Side-chain substitutions in a minibinder against a bacterial heptosyltransferase

Target heptosyltransferase: MKTGIFLSYIGLGSNLLHLTYCHQIAKKYGPVSVVTICKNLEQALEDDPLIKEVIYIDNYYKKFFDIFKLSKQLKVYNFNYFYIFYPSIRFFLASKIAGIKNIYTYQLFKKKDLHLVEAAQKFIKEKLNISSCPSETNFYVSEKKKEIAKNEIDQSKKNIVIGAGSSGPSTRWGESNFINLIKKLNENENIFFYILCGSSENEISKTIINAIEKKNCVSLSQKKIGELIPIISQCDLYVGNDSFGHHITSQCGIPSIVIMLDTPRAYTDYSVNQHRVMPTEINVDAITHDSRISPDMIKVDQVYKKILSLIKL

Starting minibinder: MLKFFRKYGFTEEEEEDVIEDIVYILKNYKDGDGYHSEDYSEDDIEFSSHPPFDGFSPKDAKELLKFMKSF

Predicted structure:
């Protein structure tokens, strides 16, 4: 019996938000195969013993007739059970055409206004016949990789991940704000900063690092996902934009501050280790990816005070 | 449309669910929600917490209906 899970998200963070449901399914069926349209998911999950394999589909099936190409690809894997997260008409149709016997999903019209996590939890509780479903899980990093990362990090310092990369332009707090935050934190002698952003966002990390005279910042932008994950897993705190970083650090047990701009609530409150900084005048339940929240509405001092509430510098 | 569903082994419930999702998309889908890949660079997408990316627009729903009716 072969069990597949489709995660219909391009972004690494949204895929990792769903990791707990992959683990719940794997508890029932044994290690699962995850089908994804996210390039980096395989490297992120390479140490996970509950994930048998990650199958990347690199062709966006945007045209109607691409459903038949997708069906042909899915048929190769001979899935007996196939779980679909978030509802996808394309993948549901492709799975039916491929002849997969047991296809489980929830409908778009029933999901519509549900909190993302609530919809996924409801679905898993029903399909697995369980009374409760956790919203977070443990992010696995091998002991060998942890030990290598511990040797790279000065553990006598507070090691802070600065999530300067973003989900998109509407979730960016901005280099100037991060520079000012780091300068304020550098009133303390015992801190080191890891600047986290994507490889093609390297200019963001350069701008931040060049503005900091103390030379206690390094960029992770040139590291592959599999290389940077062990490093951030051994840090003391994440603070930054809504991006993949806090989905990893929070599920590694690390306090994770998310600077909440155009980030729906569901991305920032599924782990006990997630903490929000948000504009004081905005209802968190009303924030969407299109709210157009100005970065200036979140002050450096707000973020600084949140940091002091969570760790002792 | 019935011929399509029978060819691929849809249950009655699955048929109803597919039709209701299509109706939902046709009535409620809004362009410019910020979830389209063309609105974001590769950098923005690769490391992001992006919302679902099915990309199934009202145009796609209409094309699907036409295809299913042609069976």

All structures and binding outcomes described here came from computation, and none was measured.

Step 1. Y24R and F47Y were made together, and the variant ranked far worse than the starting design. In the binder's second helix, Tyr24 had rested against the target's Leu108, Phe109 and Lys112. In the third helix, Phe47 had sat among the target's Asn40, Gly198, Ile225 and Phe244, with a backbone hydrogen bond to Phe244. Neither new residue kept a lasting contact, and the binder shifted. Both substitutions brought polar groups to largely nonpolar patches, a plausible cost, but their effects could not be separated.

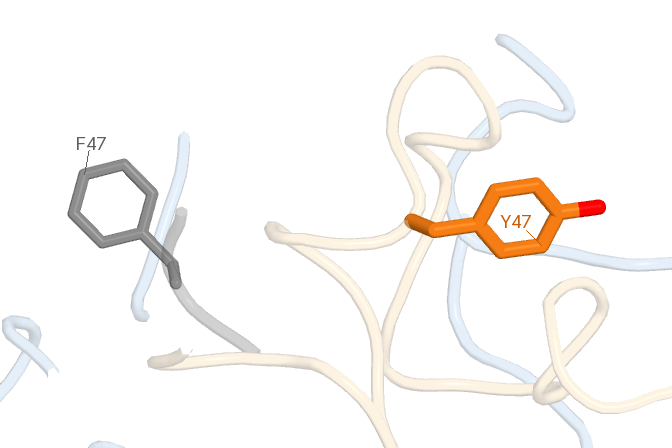
F47Y, with the old binder laid onto the new pose and no target residue near enough to draw; close-ups show the old side chain in gray, the new one in orange and target residues in blue. Dashes in these pictures mark polar contacts in a single prediction; a bond that most other predictions lack is treated as absent in the text.

Step 2. F10I sharply reduced predicted binding. Phe10, in the loop after the binder's first helix, had lain against the target's Phe92, Leu93 and Lys96, and with isoleucine there the complex could not be placed reliably. Isoleucine is also hydrophobic, so the broad, flat shape of the ring probably mattered as well as its greasiness.

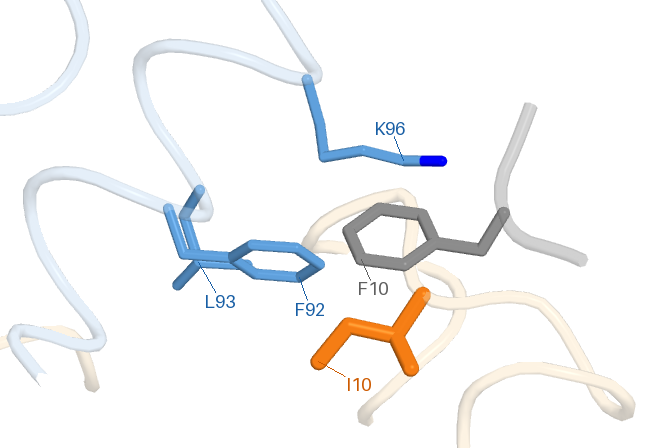
F10I beside the target's Phe92, Leu93 and Lys96.

Step 3. With Y8H and E14D, the design ranked far worse. The binder's Tyr8, in the first helix, had touched the target's Ile97, while its Glu14, in the second, had contacted Phe92 and formed a salt bridge with Lys96. No dependable binding geometry emerged for the variant. Histidine offers less hydrophobic surface than tyrosine, and aspartate keeps glutamate's charge but has a shorter reach. Either or both may have been responsible.

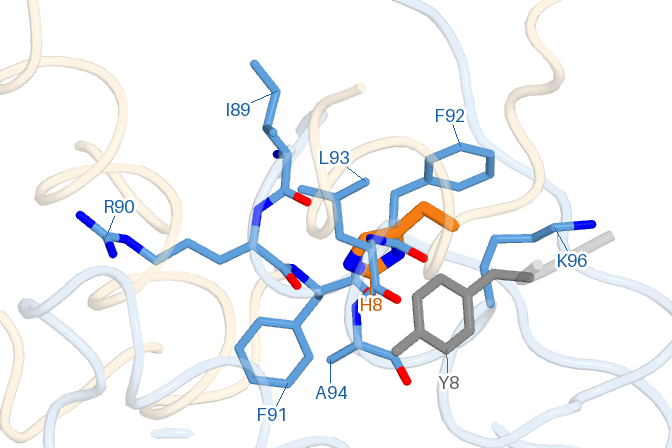
Y8H, with the variant laid onto the earlier pose, near target residues including Phe92, Leu93 and Lys96.

Step 4. The modelled interaction got weaker with F4Y. Phe4, in the binder's first helix, had leaned on the target's Leu93, whereas tyrosine only grazed Phe68. The binder's Glu14 also lost its packing against the target's Lys96, and its Phe67 parted from the target's Phe68. The added hydroxyl probably fitted poorly on this nonpolar surface and unsettled the surrounding side chains.

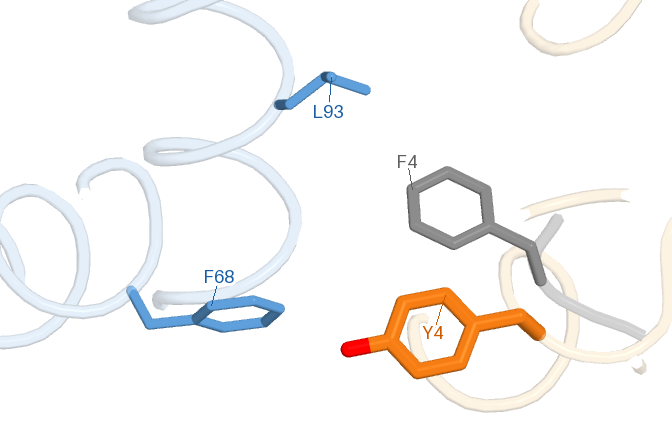
F4Y with the target's Phe68 and Leu93.

Step 5. F47L greatly reduced predicted binding. Replacing the binder's ring beside the target's Gly198, Ile225 and Phe244 left the position of the whole binder uncertain. Leucine is nonpolar but smaller and branched, so it may have filled this site poorly. Together with the less clear-cut tyrosine result in step 1, this suggested a preference for an unmodified phenyl ring.

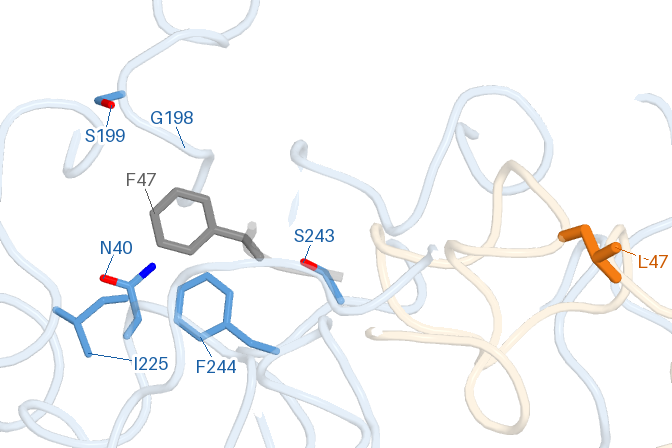
F47L, with the variant laid onto the earlier pose, among the target's Asn40, Gly198, Ser199, Ile225, Ser243 and Phe244.

Step 6. The Y8V variant ranked worse. Valine kept the binder's contact with the target's Ile97 and added one with Lys96, so lost partners did not explain the result. A large ring may cover this patch better than either valine or the histidine of step 3. Valine's branching near the backbone also makes it a relatively poor helix former.

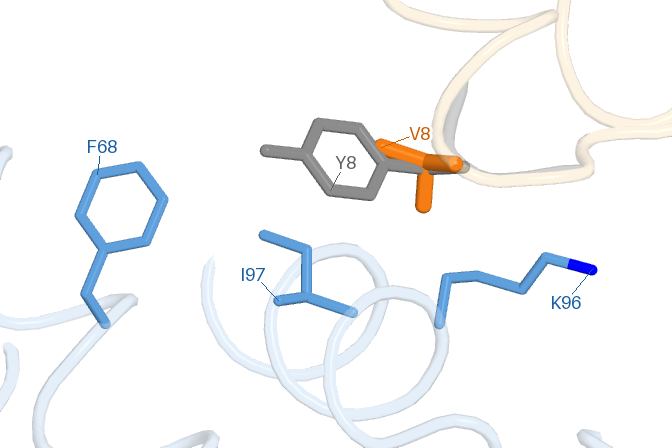
Y8V near the target's Phe68, Lys96 and Ile97.

Step 7. Y35K made the modelled interaction much weaker. Neither tyrosine nor lysine held a persistent target contact from this binder loop, yet the variant adopted a different pose. Direct contacts offered no explanation, though Tyr35 may have helped shape the loop. The starting design remained the current lead.

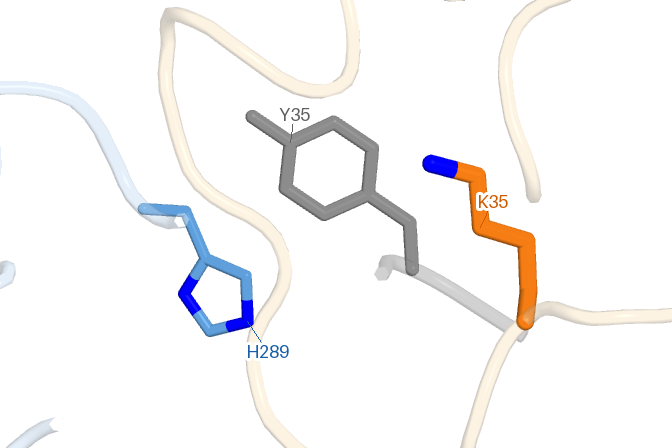
Y35K with the target's His289.

Step 8. I45K and L64Q together improved predicted binding, and the variant became the current lead. In the binder's third helix, Ile45 had pressed against the target's Ile10, while lysine only brushed Ile10 and Gly11. In the fourth helix, Gln64 kept leucine's contacts with the target's Phe64 and Leu93 and added a hydrogen bond to the Phe64 backbone, as an amide side chain can. The binder's Phe4 also reached the target's Ile67 and Ile97, and its Tyr8 reached Phe68. These gains may have outweighed the loss of the binder's Asp43 hydrogen bond to the target's Ser200 and its Asp44 salt bridge to Arg172. Neither substitution could be credited alone.

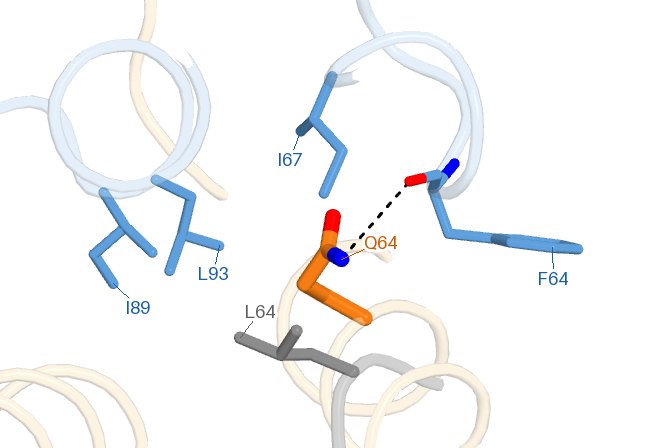
L64Q among the target's Phe64, Ile67, Ile89 and Leu93.

Step 9. D60Q ranked better still and was carried forward as the current lead. The binder's Asp60, in the fourth helix, had formed a salt bridge with the target's Arg90 at the start, but by now it only skimmed Lys62, as did glutamine. Removing the charge therefore broke no established ion pair. The benefit seemed indirect: the binder's Phe47, Asp54 and Gln64 gained contacts with the target's Cys197, Phe6 and Ile67, respectively. The binder's Asp44 also no longer sat near the like-charged Glu201 of the target, although its Tyr40 left Gly168 and Pro169.

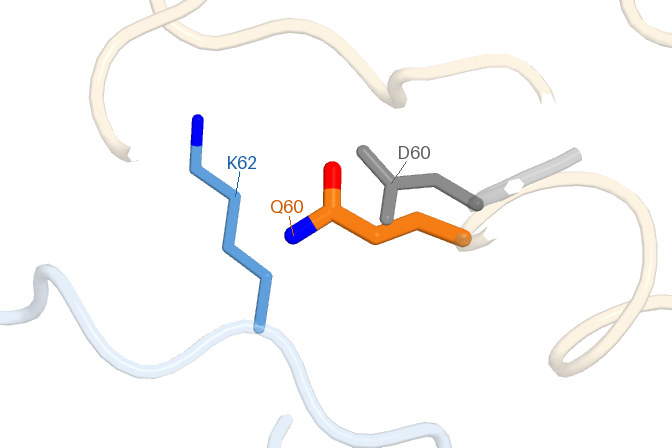
D60Q beside the target's Lys62.

Step 10. S37G with H50R left predicted binding essentially unchanged, and neither was kept. Both positions lay in binder loops. Ser37 had touched the target's Ile10, while glycine made only glancing contact with Ile10 and Asn59. Arginine preserved the contact of the binder's His50 with the target's His289 and added a hydrogen bond to Ser170. Both substitutions may have been neutral, or a gain from one may have offset a loss from the other.

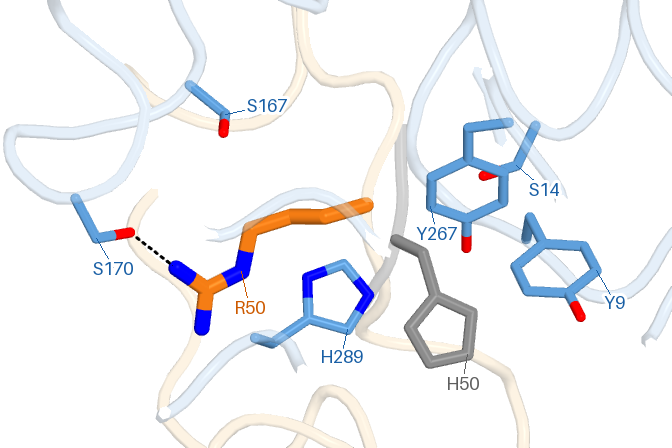
H50R amid the target's Tyr9, Ser14, Ser167, Ser170, Tyr267 and His289.

Step 11. Q64A ranked about level with the current lead, which kept its glutamine. Alanine still touched the target's Phe64 but gave up the backbone hydrogen bond and the contacts with Ile67 and Leu93. Meanwhile, the binder's Phe4 moved from the target's Ile67 to Leu93, among other rearrangements. The glutamine's hydrogen bond thus appeared dispensable here, which cautioned against using it to explain step 8.

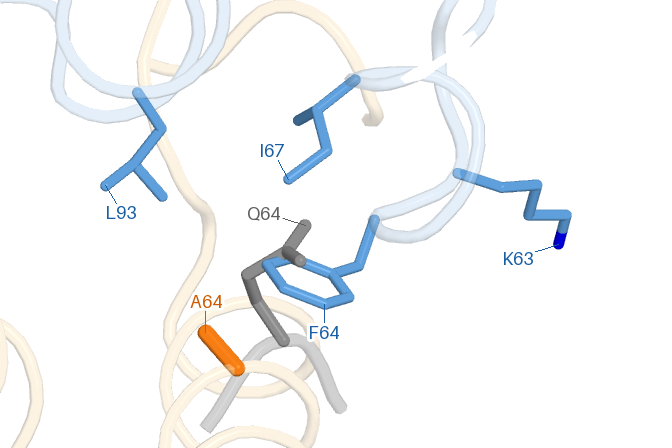
Q64A near the target's Lys63, Phe64, Ile67 and Leu93.

Step 12. E46L made no clear difference to the modelled interaction and was not retained. Glu46, in the binder's third helix, had only loosely approached the target around Asn40 and Phe244. Leucine settled against the target's Asn40, Ile225 and Phe244, as suits a hydrophobic side chain. The binder's Glu38 also gained a salt bridge with the target's Lys62, and its Asp43 hydrogen-bonded to Ser200. Why these additions brought no advantage was unclear.

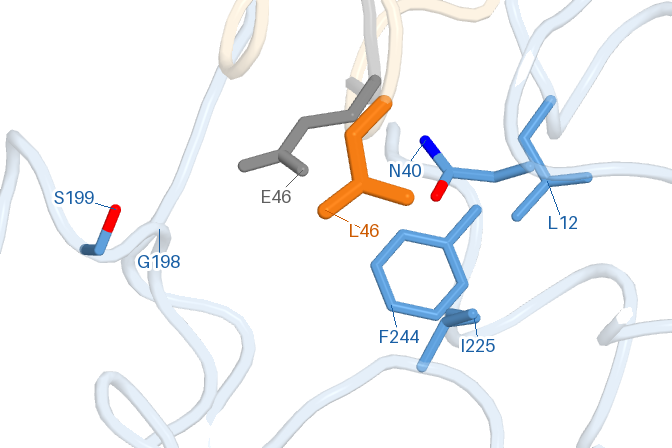
E46L among the target's Leu12, Asn40, Gly198, Ser199, Ile225 and Phe244.

Step 13. Predicted binding fell steeply with H50K. The binder's His50 had lain against the target's His289, but lysine found no stable partner. The pose shifted, and the binder's Phe4, Tyr8 and Phe47 lost contact with the target's Ile67, Phe68 and Cys197, respectively. Arginine had been tolerated alongside S37G, so positive charge alone was an unlikely cause. Histidine and arginine both end in flat groups that can lie against a ring, a feature lysine lacks.

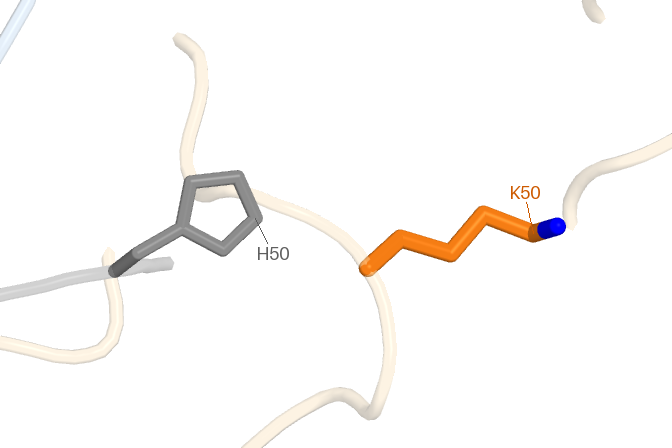
H50K, with the old binder laid onto the new pose and no target residue close enough to draw.

Step 14. The combination of Y24E and E42R ranked far worse and was set aside. At binder position 24, glutamate kept the contact with the target's Phe109 but lost Leu108 and Lys112. In the third helix, Glu42 had formed a salt bridge with the target's Lys39. With the binder now in a different pose, arginine instead paired with the target's Asp262 and Asp290 and hydrogen-bonded to Ser170 and the His289 backbone. Lost aromatic packing, a reversed charge near Lys39, or both could have outweighed these new bonds.

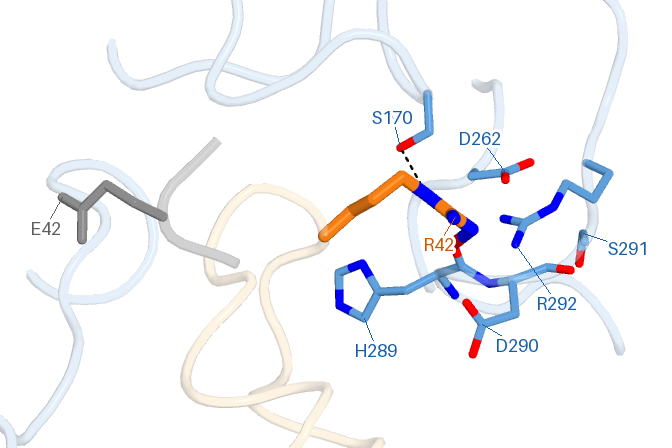
E42R, with the old binder laid onto the new pose, near target residues including Ser170, Asp262, His289 and Asp290.

The best design overall came from step 9 and carried I45K, D60Q and L64Q. It ranked far better than the start, and its interface was predicted with confidence.

Final minibinder: MLKFFRKYGFTEEEEEDVIEDIVYILKNYKDGDGYHSEDYSEDDKEFSSHPPFDGFSPKQAKEQLKFMKSF

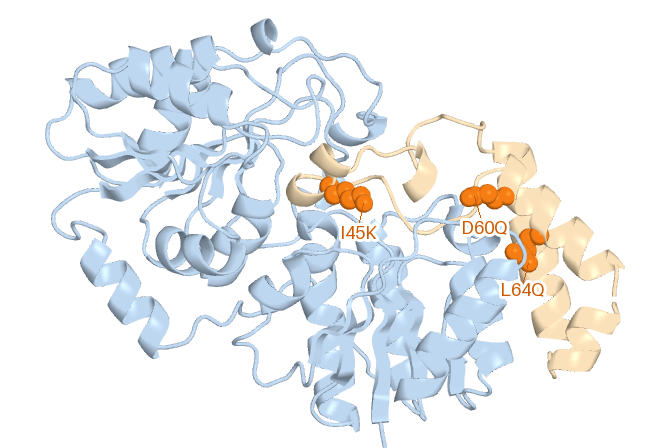
The whole final complex, with the target in pale blue, the binder in pale orange and the side chains that differ from the start as orange spheres.

The predictions favored aromatic side chains at the main points of contact. On the target's helical patch of Ile67, Phe68, Phe92, Leu93, Lys96 and Ile97, the preferred binder residues were Phe4, Tyr8 and Phe10. Beside the target's Gly198 and Phe244, the binder's Phe47 did far better than leucine, and against His289, a flat side chain appeared to suit binder position 50. With less certainty, because they were changed only in pairs, the results supported keeping the binder's Tyr24 over the target's Leu108 and Phe109, its Glu14 by Lys96 and its Glu42 by Lys39. The binder's Asp21, bonded to the backbone of the target's Leu108 and Phe109, and its Asp54, paired with Arg90, also featured in the interface but were never varied.

The modelled interface favored glutamine over aspartate at binder position 60 and accepted glutamine or alanine at 64, with lysine at 45. It disfavored aliphatic replacements for the rings at 8, 10 and 47, an added hydroxyl at 4, and lysine at 35 or 50. Extra contacts did not reliably raise a design's rank, and every variant that shifted or changed the binding pose ranked far worse.